# Shaping a nanobody against a bacterial SnoaL-like protein

The starting design is a nanobody that rests its long CDR3 loop against strands of the target, a bacterial SnoaL-like domain-containing protein, while its framework leans on a helix. All structures are computed, and every effect on binding is a judgment from prediction rather than a measurement.

Target: MSDKNKAILEEANAAIAEGNNEGFLSCCTDDTEWMFVGDKTLKGKEAVRQYMAMTYIEPPKFMVSNLIAEGNFVTALGDITMKDEDGKAAHYSYCDIWRFRDGKIVELRAFVIKT

Starting nanobody: EVQLVESGGGLVQPGGSLRLSCAASGFSILDDVYIHWVRRAPGKGEELVARLSASRGTTYYADSVKGRFTISADISKNTAYLQMNSLRVEDTAVYYCARFYSNPHITLDADRFDHWGQGTLVTVSS

Here is the predicted structure of the unmutated complex.
């Protein structure tokens, strides 16, 4: 069960990395939620679809250090480097907690902290 | 100060045309940024309608408007446009112009760098 969920997440994220947002969304429930902890929550698959359309203009790149699966949860840990508005490097550490139900993604809780 | 000011909305009959303008200040639309037209219909969430990168010369259109809407820019006026032809009742919405950057990671909230205009209302009604 937990190893299957890990594989589903890896396949879903690979779809995004190839520019195939619908491939990711096919792995989600209709009521899936994305919680950017400390900021906002996207409620439902359509809200996530529109967020992806607006923000994933170039397919995102991933830097996953660890992928931990237990029960209905898969946790991804890693680091992000991007340029800020001044063109300077900005560094973040993240902890993404994905919750599954019957092999589908029902929830993301994202903790992203500037380092 | 980054600002985006939309104009050109109004009431139009089905099959008609409108041209929306998005006047940008505080940045150049030739910067490595994306200009979006996003609409919010009554009782519905946000829908990306069109995107322009003037610096890259690329555009994107939602399937719902492809072939009917055209996004363009006049660099000398630092202004983006949305030409809307063959308008339908379902195109009724508040249309927003927004500046976005591409998100490098699926879980980083890219909204921290976006800027939105106030919106302009388009009503398509017979």
């Amino acid at each position: 069960m937990s190893d299957k969920n890990k594989a589903i997440l890896e396949e879903a994220n690979a779809a995004i990395a190839e520019g195939n947002n619908e491939g990711f969304l096919s792995c989600c429930t209709d009521d899936t939620e994305w919680m950017f902890v400390g900021d906002k929550t996207l409620k439902g698959k359509e809200a996530v679809r529109q967020y992806m359309a607006m923000t994933y203009i170039e397919p995102p790149k991933f830097m996953v250090s660890n992928l931990i699966a237990e029960g209905n949860f898969v946790t991804a840990l890693g680091d992000i480097t991007m340029k800020d508005e001044d063109g300077k490097a900005a560094h973040y550490s993240y902890c993404d907690i994905w919750r599954f139900r019957d092999g589908k993604i029902v929830e993301l809780r994202a903790f992203v902290i500037k380092t | 100060e980054v600002q985006l000011v939309e104009s050109g909305g109004g009431l139009v009959q089905p099959g008609g045309s409108l041209r929306l303008s998005c006047a940008a200040s505080g940045f150049s639309i030739l910067d490595d940024v994306y200009i979006h037209w996003v609409r919010r219909a009554p009782g519905k969430g946000e829908e990306l309608v069109a995107r322009l990168s003037a610096s890259r010369g690329t555009t994107y259109y939602a399937d719902s408007v492809k072939g009917r809407f055209t996004i363009s820019a006049d660099i000398s006026k630092n202004t983006a446009y949305l030409q809307m032809n063959s308008l339908r009742v379902e195109d009724t919405a508040v249309y927003y112009c927004a500046r976005f950057y591409s998100n490098p990671h699926i879980t980083l909230d890219a909204d921290r760098f976006d800027h939105w205009g106030q919106g302009t209302l388009v009503t398509v009604s017979s």

Numbering is sequential along each chain, with no antibody scheme. Binder His36, Val38, Leu48 and Trp116 gather around target Met54, while CDR1 and CDR2 meet target Ile57 and Glu58. Each mutant nanobody is compared with the parent, the best design so far.

## 1. Arg51 and Leu108

Binder Arg51 hydrogen-bonds to the target's Ala53 backbone and touches its Ile57; binder Leu108 lies against target Ile80, Met82 and Val112. What happens with isoleucine in place of Arg51 and tryptophan in place of Leu108?

Result: The pair is predicted to weaken binding greatly, and no reliable arrangement emerges. A lost hydrogen bond or crowding by tryptophan could be responsible.

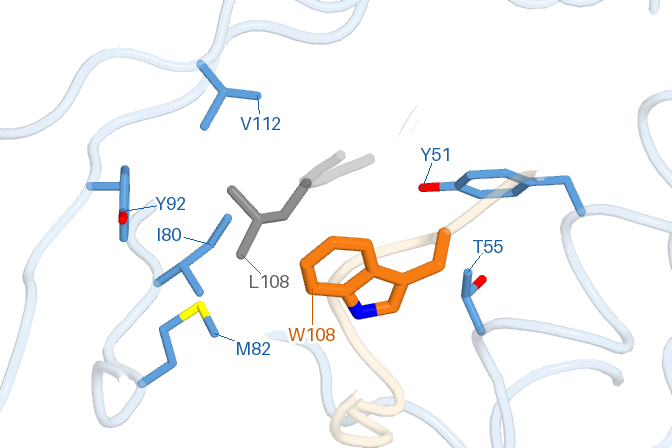
Tryptophan (orange) in place of Leu108 (gray), overlaid on the parent's pose near target Ile80, Met82 and Val112 (blue). Here and below, any dashes link polar atoms that lie close in one sampled model; the text counts only contacts that most of the models share.

## 2. Arg112

Binder Arg112 only grazes target Tyr92. Does methionine in place of Arg112 matter?

Result: It is computed to be strongly unfavorable, leaving the nanobody's placement uncertain. Arginine's slight contact does not explain this.

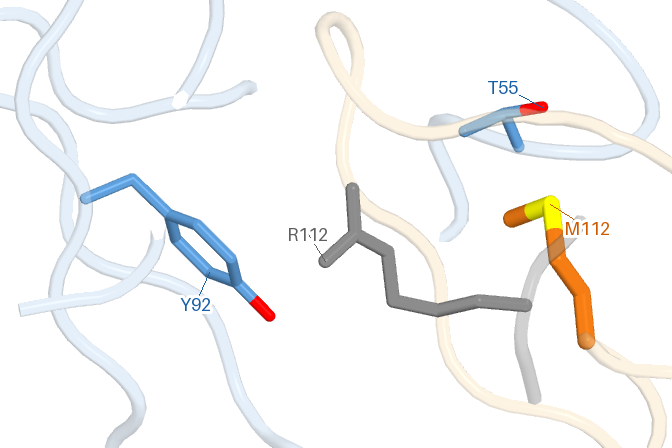
Methionine in place of Arg112, with target Thr55 and Tyr92.

## 3. Arg56 and Tyr101

Binder Arg56 forms a salt bridge with target Glu58, and binder Tyr101 brushes target Thr55, Ile57 and Glu85. What about lysine in place of Arg56 and arginine in place of Tyr101?

Result: Predicted binding is essentially unchanged, so the parent stays. Lysine keeps the salt bridge, as its charge would suggest. New hydrogen bonds, including arginine's to the backbone of target Lys83 and Asp84, bring no evident net gain.

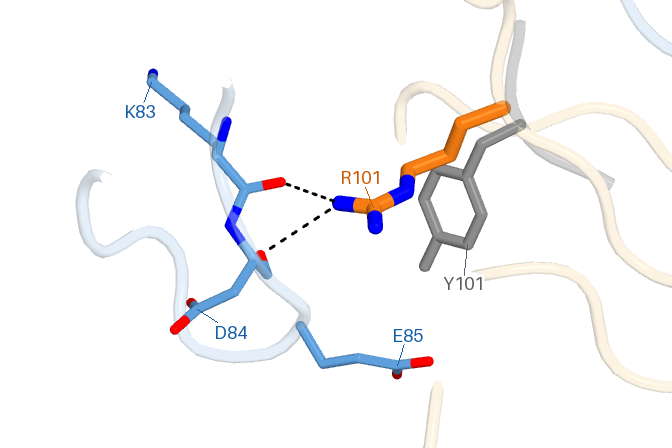
Arginine in place of Tyr101, with target Lys83, Asp84 and Glu85.

## 4. Ile106 and Arg112

Binder Ile106 nestles among target Ile16, Tyr56, Pro60, Phe62 and Trp98, whereas binder Arg112 makes little contact. How does the mutant fare with valine in place of Ile106 and glycine in place of Arg112?

Result: Binding is predicted to weaken sharply, with no dependable complex. Given mutant 2, losing arginine may suffice to explain it.

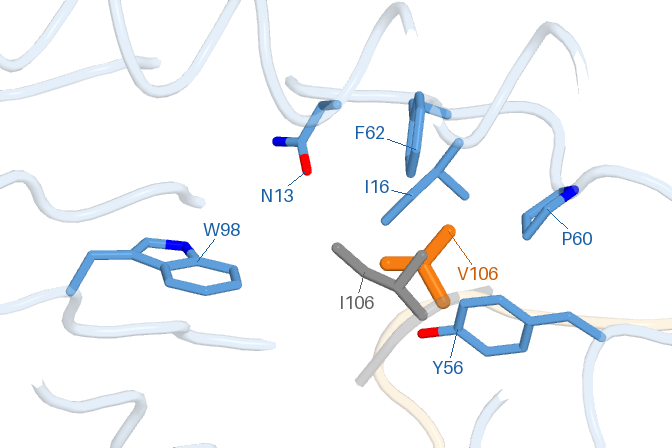
Valine in place of Ile106, with target Ile16, Tyr56, Phe62 and Trp98.

## 5. Arg51 and His105

Binder Arg51 bonds to target Ala53, and binder His105 rests on target Phe62, Ile80 and Tyr94. What follows from glycine in place of both Arg51 and His105?

Result: The mutant is computed to be highly unfavorable and cannot be placed reliably. Removing both side chains probably costs contacts and loosens the backbone.

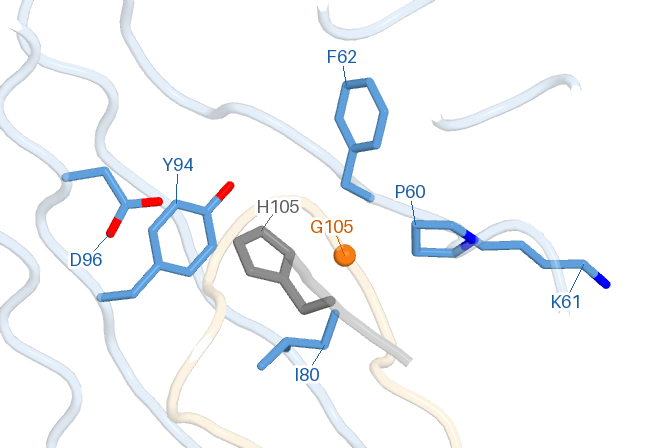
Glycine in place of His105, with target Phe62, Ile80 and Tyr94.

## 6. Ile106 and Asp109

Binder Ile106 occupies the hydrophobic pocket by target Phe62. Binder Asp109 touches target Phe36 and pairs with target Lys40, close to the target's negative Asp39. What do valine in place of Ile106 and glutamate in place of Asp109 do?

Result: They are predicted to weaken binding, and the new contacts are uncertain. Glutamate retains a charge that may repel target Asp39, but neither substitution is isolated.

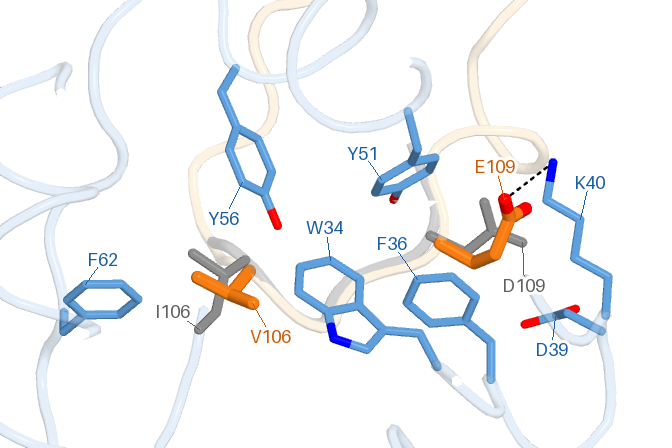
Valine in place of Ile106 and glutamate in place of Asp109, with target Asp39, Lys40 and Phe62.

## 7. Tyr34 and Tyr101

Binder Tyr34 touches target Ile57 and hydrogen-bonds to target Glu58; binder Tyr101 skims target Glu85. What is the effect of aspartate in place of both Tyr34 and Tyr101?

Result: It is computed to be very unfavorable, without a trustworthy pose. The added acids plausibly repel those target glutamates.

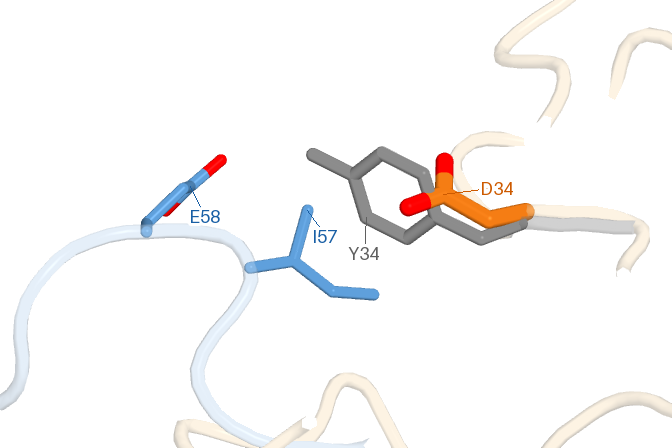
Aspartate in place of Tyr34, overlaid on the parent's pose near target Ile57 and Glu58.

## 8. Pro104 and Leu108

Binder Pro104 and Leu108 both touch target Met82, and their backbones bond to target Lys61 and Tyr51, respectively. How do leucine in place of Pro104 and isoleucine in place of Leu108 compare?

Result: The prediction is weaker binding, with no clear docking geometry. Both positions remain hydrophobic, which suggests a problem of shape.

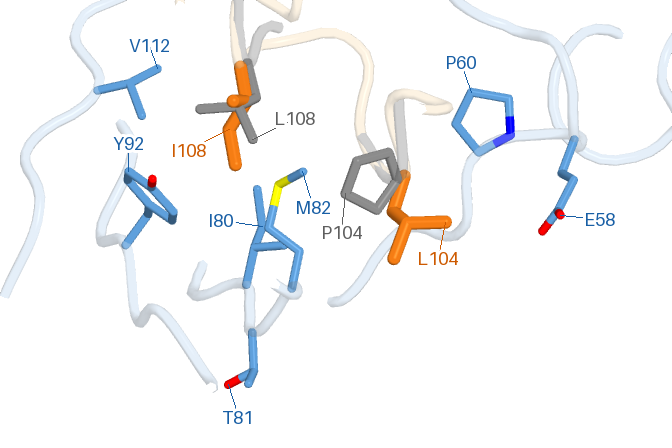
Leucine in place of Pro104 and isoleucine in place of Leu108, with target Pro60, Ile80 and Met82.

## 9. Ile106 and Asp109

Binder Ile106 still reaches target Ile16 and Trp98, and binder Asp109 sits by target Asp39 and Lys40. What happens with proline in place of both Ile106 and Asp109?

Result: The pair is predicted to strengthen binding, and this mutant becomes the parent. Binder Pro106 keeps target Tyr56, Pro60 and Phe62 but gives up the other pocket contacts. Binder Pro109 meets target Val112, and the salt bridge is gone. A stiffer loop or relief of charge repulsion may outweigh these losses.

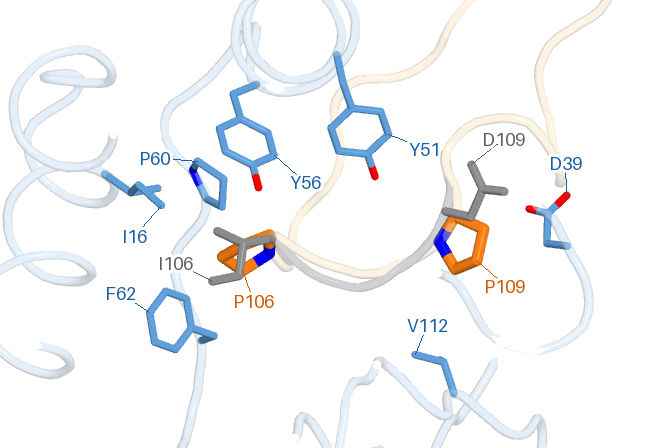
Proline in place of Ile106 and Asp109, with target Asp39, Tyr56, Phe62 and Val112.

## 10. Ser102 and Thr107

Binder Ser102 hydrogen-bonds to the backbone of target Ile57 and Glu58, and binder Thr107 to target Asp96. What comes of histidine in place of Ser102 and glutamine in place of Thr107?

Result: The combination is computed to be unfavorable. Histidine bonds only to target Glu58, while glutamine lies against target Asp96 and Trp98 without a hydrogen bond. The larger side chains may misalign these polar contacts.

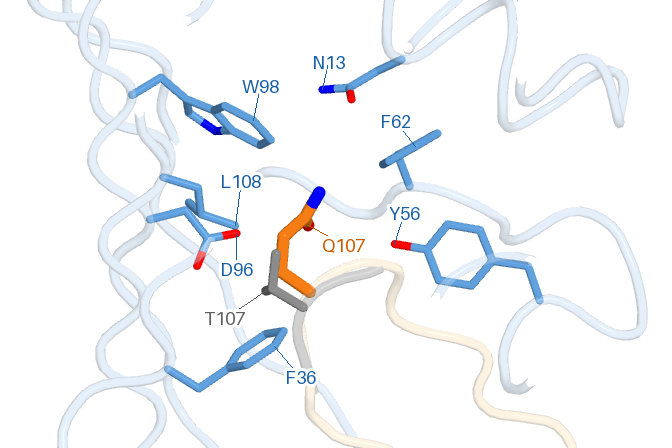
Glutamine in place of Thr107, with target Asp96, Trp98 and Leu108.

## 11. Arg51 and Pro104

Binder Arg51 and Pro104 bond to the target backbone at Ala53 and Lys61, respectively. What about tryptophan in place of Arg51 and phenylalanine in place of Pro104?

Result: Binding is predicted to weaken greatly. Both bonds vanish, as do those from binder Ser102. Tryptophan still touches target Ile57, but phenylalanine finds little contact, perhaps because its bulk displaces the loop.

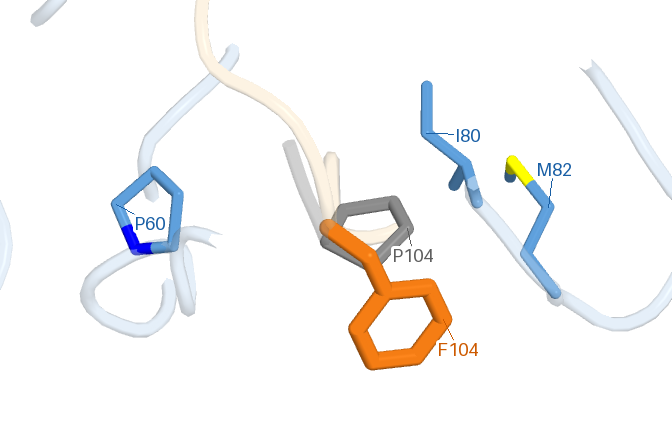
Phenylalanine in place of Pro104, with target Pro60, Ile80 and Met82.

## 12. Phe100 and Leu108

Binder Phe100 covers target Met54 and Thr55; binder Leu108 now contacts target Met82 and Tyr92. How do threonine in place of Phe100 and valine in place of Leu108 fare?

Result: They are computed to be strongly unfavorable, and the interface is unresolved. Both shorter side chains probably leave hydrophobic surface uncovered.

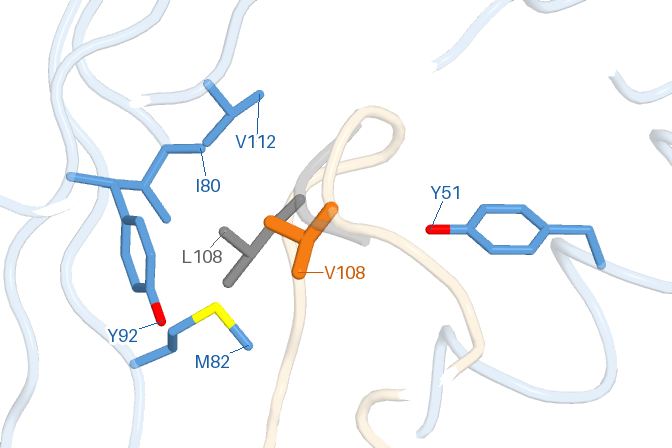
Valine in place of Leu108, with target Met82, Tyr92 and Val112.

## 13. Arg51

Binder Arg51 both bonds to target Ala53 and leans on target Ile57. What does leucine in place of Arg51 do alone?

Result: It is predicted to weaken binding. Leucine preserves the packing but not the hydrogen bond, and new contacts from binder His36 do not compensate. That bond likely matters, since every mutant lacking this arginine loses ground.

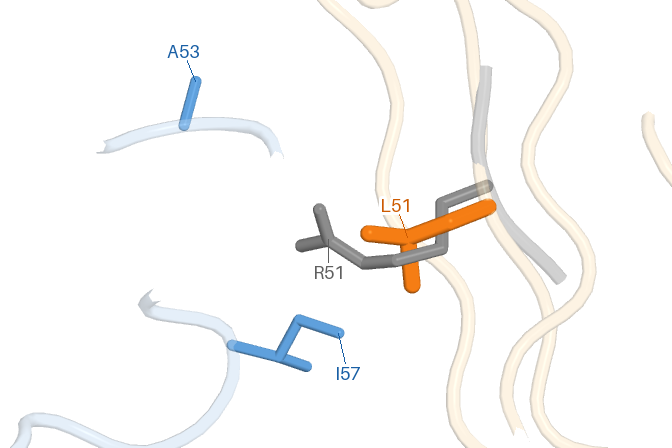
Leucine in place of Arg51, with target Ala53 and Ile57.

## 14. Pro104 and Asp111

Binder Pro104 contacts target Lys61 and Met82, while binder Asp111 now lies near target Asp39. What follows from glycine in place of Pro104 and serine in place of Asp111?

Result: The pair is computed to be favorable and is carried forward. Serine hydrogen-bonds to target Asp39, and binder Arg112 to the backbone of target Val112. Glycine makes scant contact, and some contacts with target Ile57 and Glu58 disappear. Trading repulsion for a hydrogen bond is a plausible reason, though glycine's flexibility may contribute.

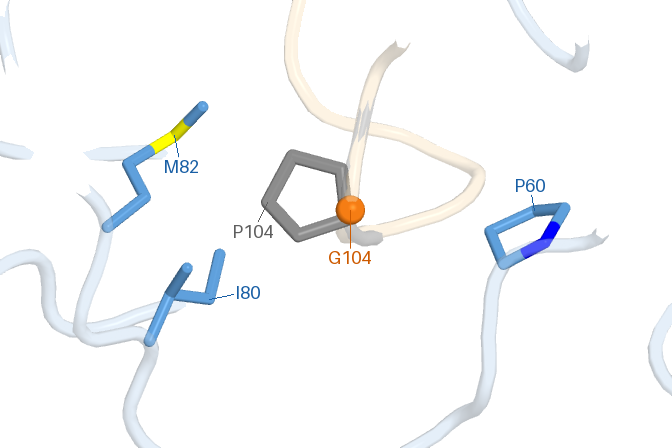
Glycine in place of Pro104, with target Pro60, Ile80 and Met82.

## 15. Asn103 and Pro109

Binder Asn103 hydrogen-bonds to target Tyr51 and Thr55; binder Pro109 sits against target Phe36 and Val112. What happens with serine in place of Asn103 and tyrosine in place of Pro109?

Result: The prediction is much weaker binding. Serine loses the bond to target Tyr51, while tyrosine spreads across target Phe36, Asp39, Lys40 and Tyr51. Exchanging proline's constraint for bulk may distort the loop, although serine could share the blame.

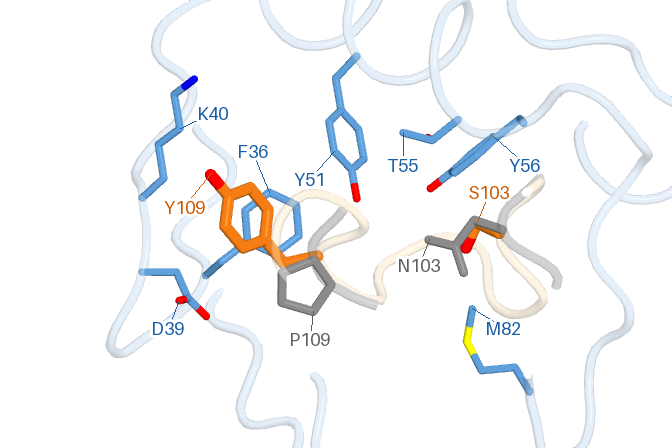
Serine in place of Asn103 and tyrosine in place of Pro109, with target Phe36, Tyr51 and Thr55.

## 16. Asp114

Binder Asp114 has no consistent contact with the target. Does serine in place of Asp114 make a difference?

Result: It is predicted to strengthen binding and is kept. Serine only grazes target Glu85, with which binder Arg99 trades its salt bridge for a backbone hydrogen bond. Binder Tyr101 and Pro106 gain contacts with target Asp84 and Tyr51, while binder Ser102 loses contacts. Removing a negative charge near the acidic target loop may let CDR3 resettle.

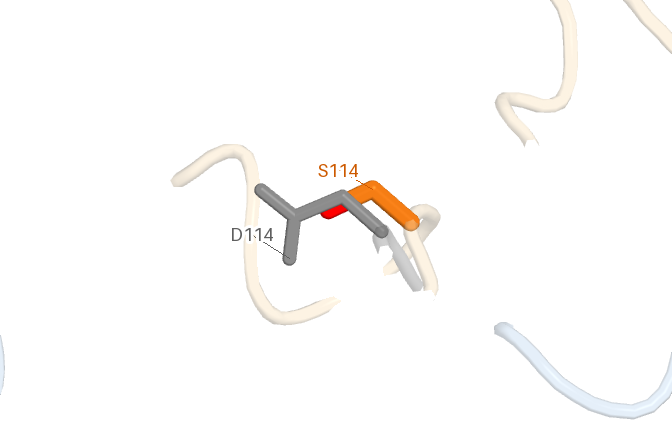
Serine in place of Asp114, with no target residue near enough to draw.

## What the predictions favor

The best design is mutant 16, carrying Gly104, Pro106, Pro109, Ser111 and Ser114. It is predicted to bind far better than the start, through a confidently modelled interface.

Final nanobody: EVQLVESGGGLVQPGGSLRLSCAASGFSILDDVYIHWVRRAPGKGEELVARLSASRGTTYYADSVKGRFTISADISKNTAYLQMNSLRVEDTAVYYCARFYSNGHPTLPASRFSHWGQGTLVTVSS

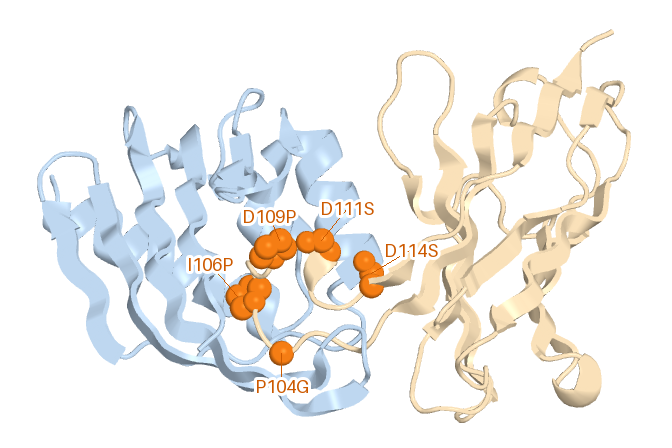
The final complex, with the target pale blue, the binder pale orange and the substituted side chains as orange spheres.

The predictions favor hydrophobic cover for target Met54, supplied by binder Phe100 and the framework, with arginine at binder position 51 bonding to the same helix. In CDR3, they favor prolines at 106 and 109, Thr107 bonding to target Asp96, and His105 and Leu108 against the target's strands. Binder Arg112 is worth keeping, although its role is unexplained.

Near the target's acidic Asp39 and Glu85, small neutral side chains are preferred at binder positions 111 and 114. The predictions discourage acids at binder positions 34 and 101, bulk at 104 and 109, and reshaping the leucine at 108. Only the preferences at 51, 112 and 114 rest on single substitutions; the others are inferred from pairs or from modelled contacts.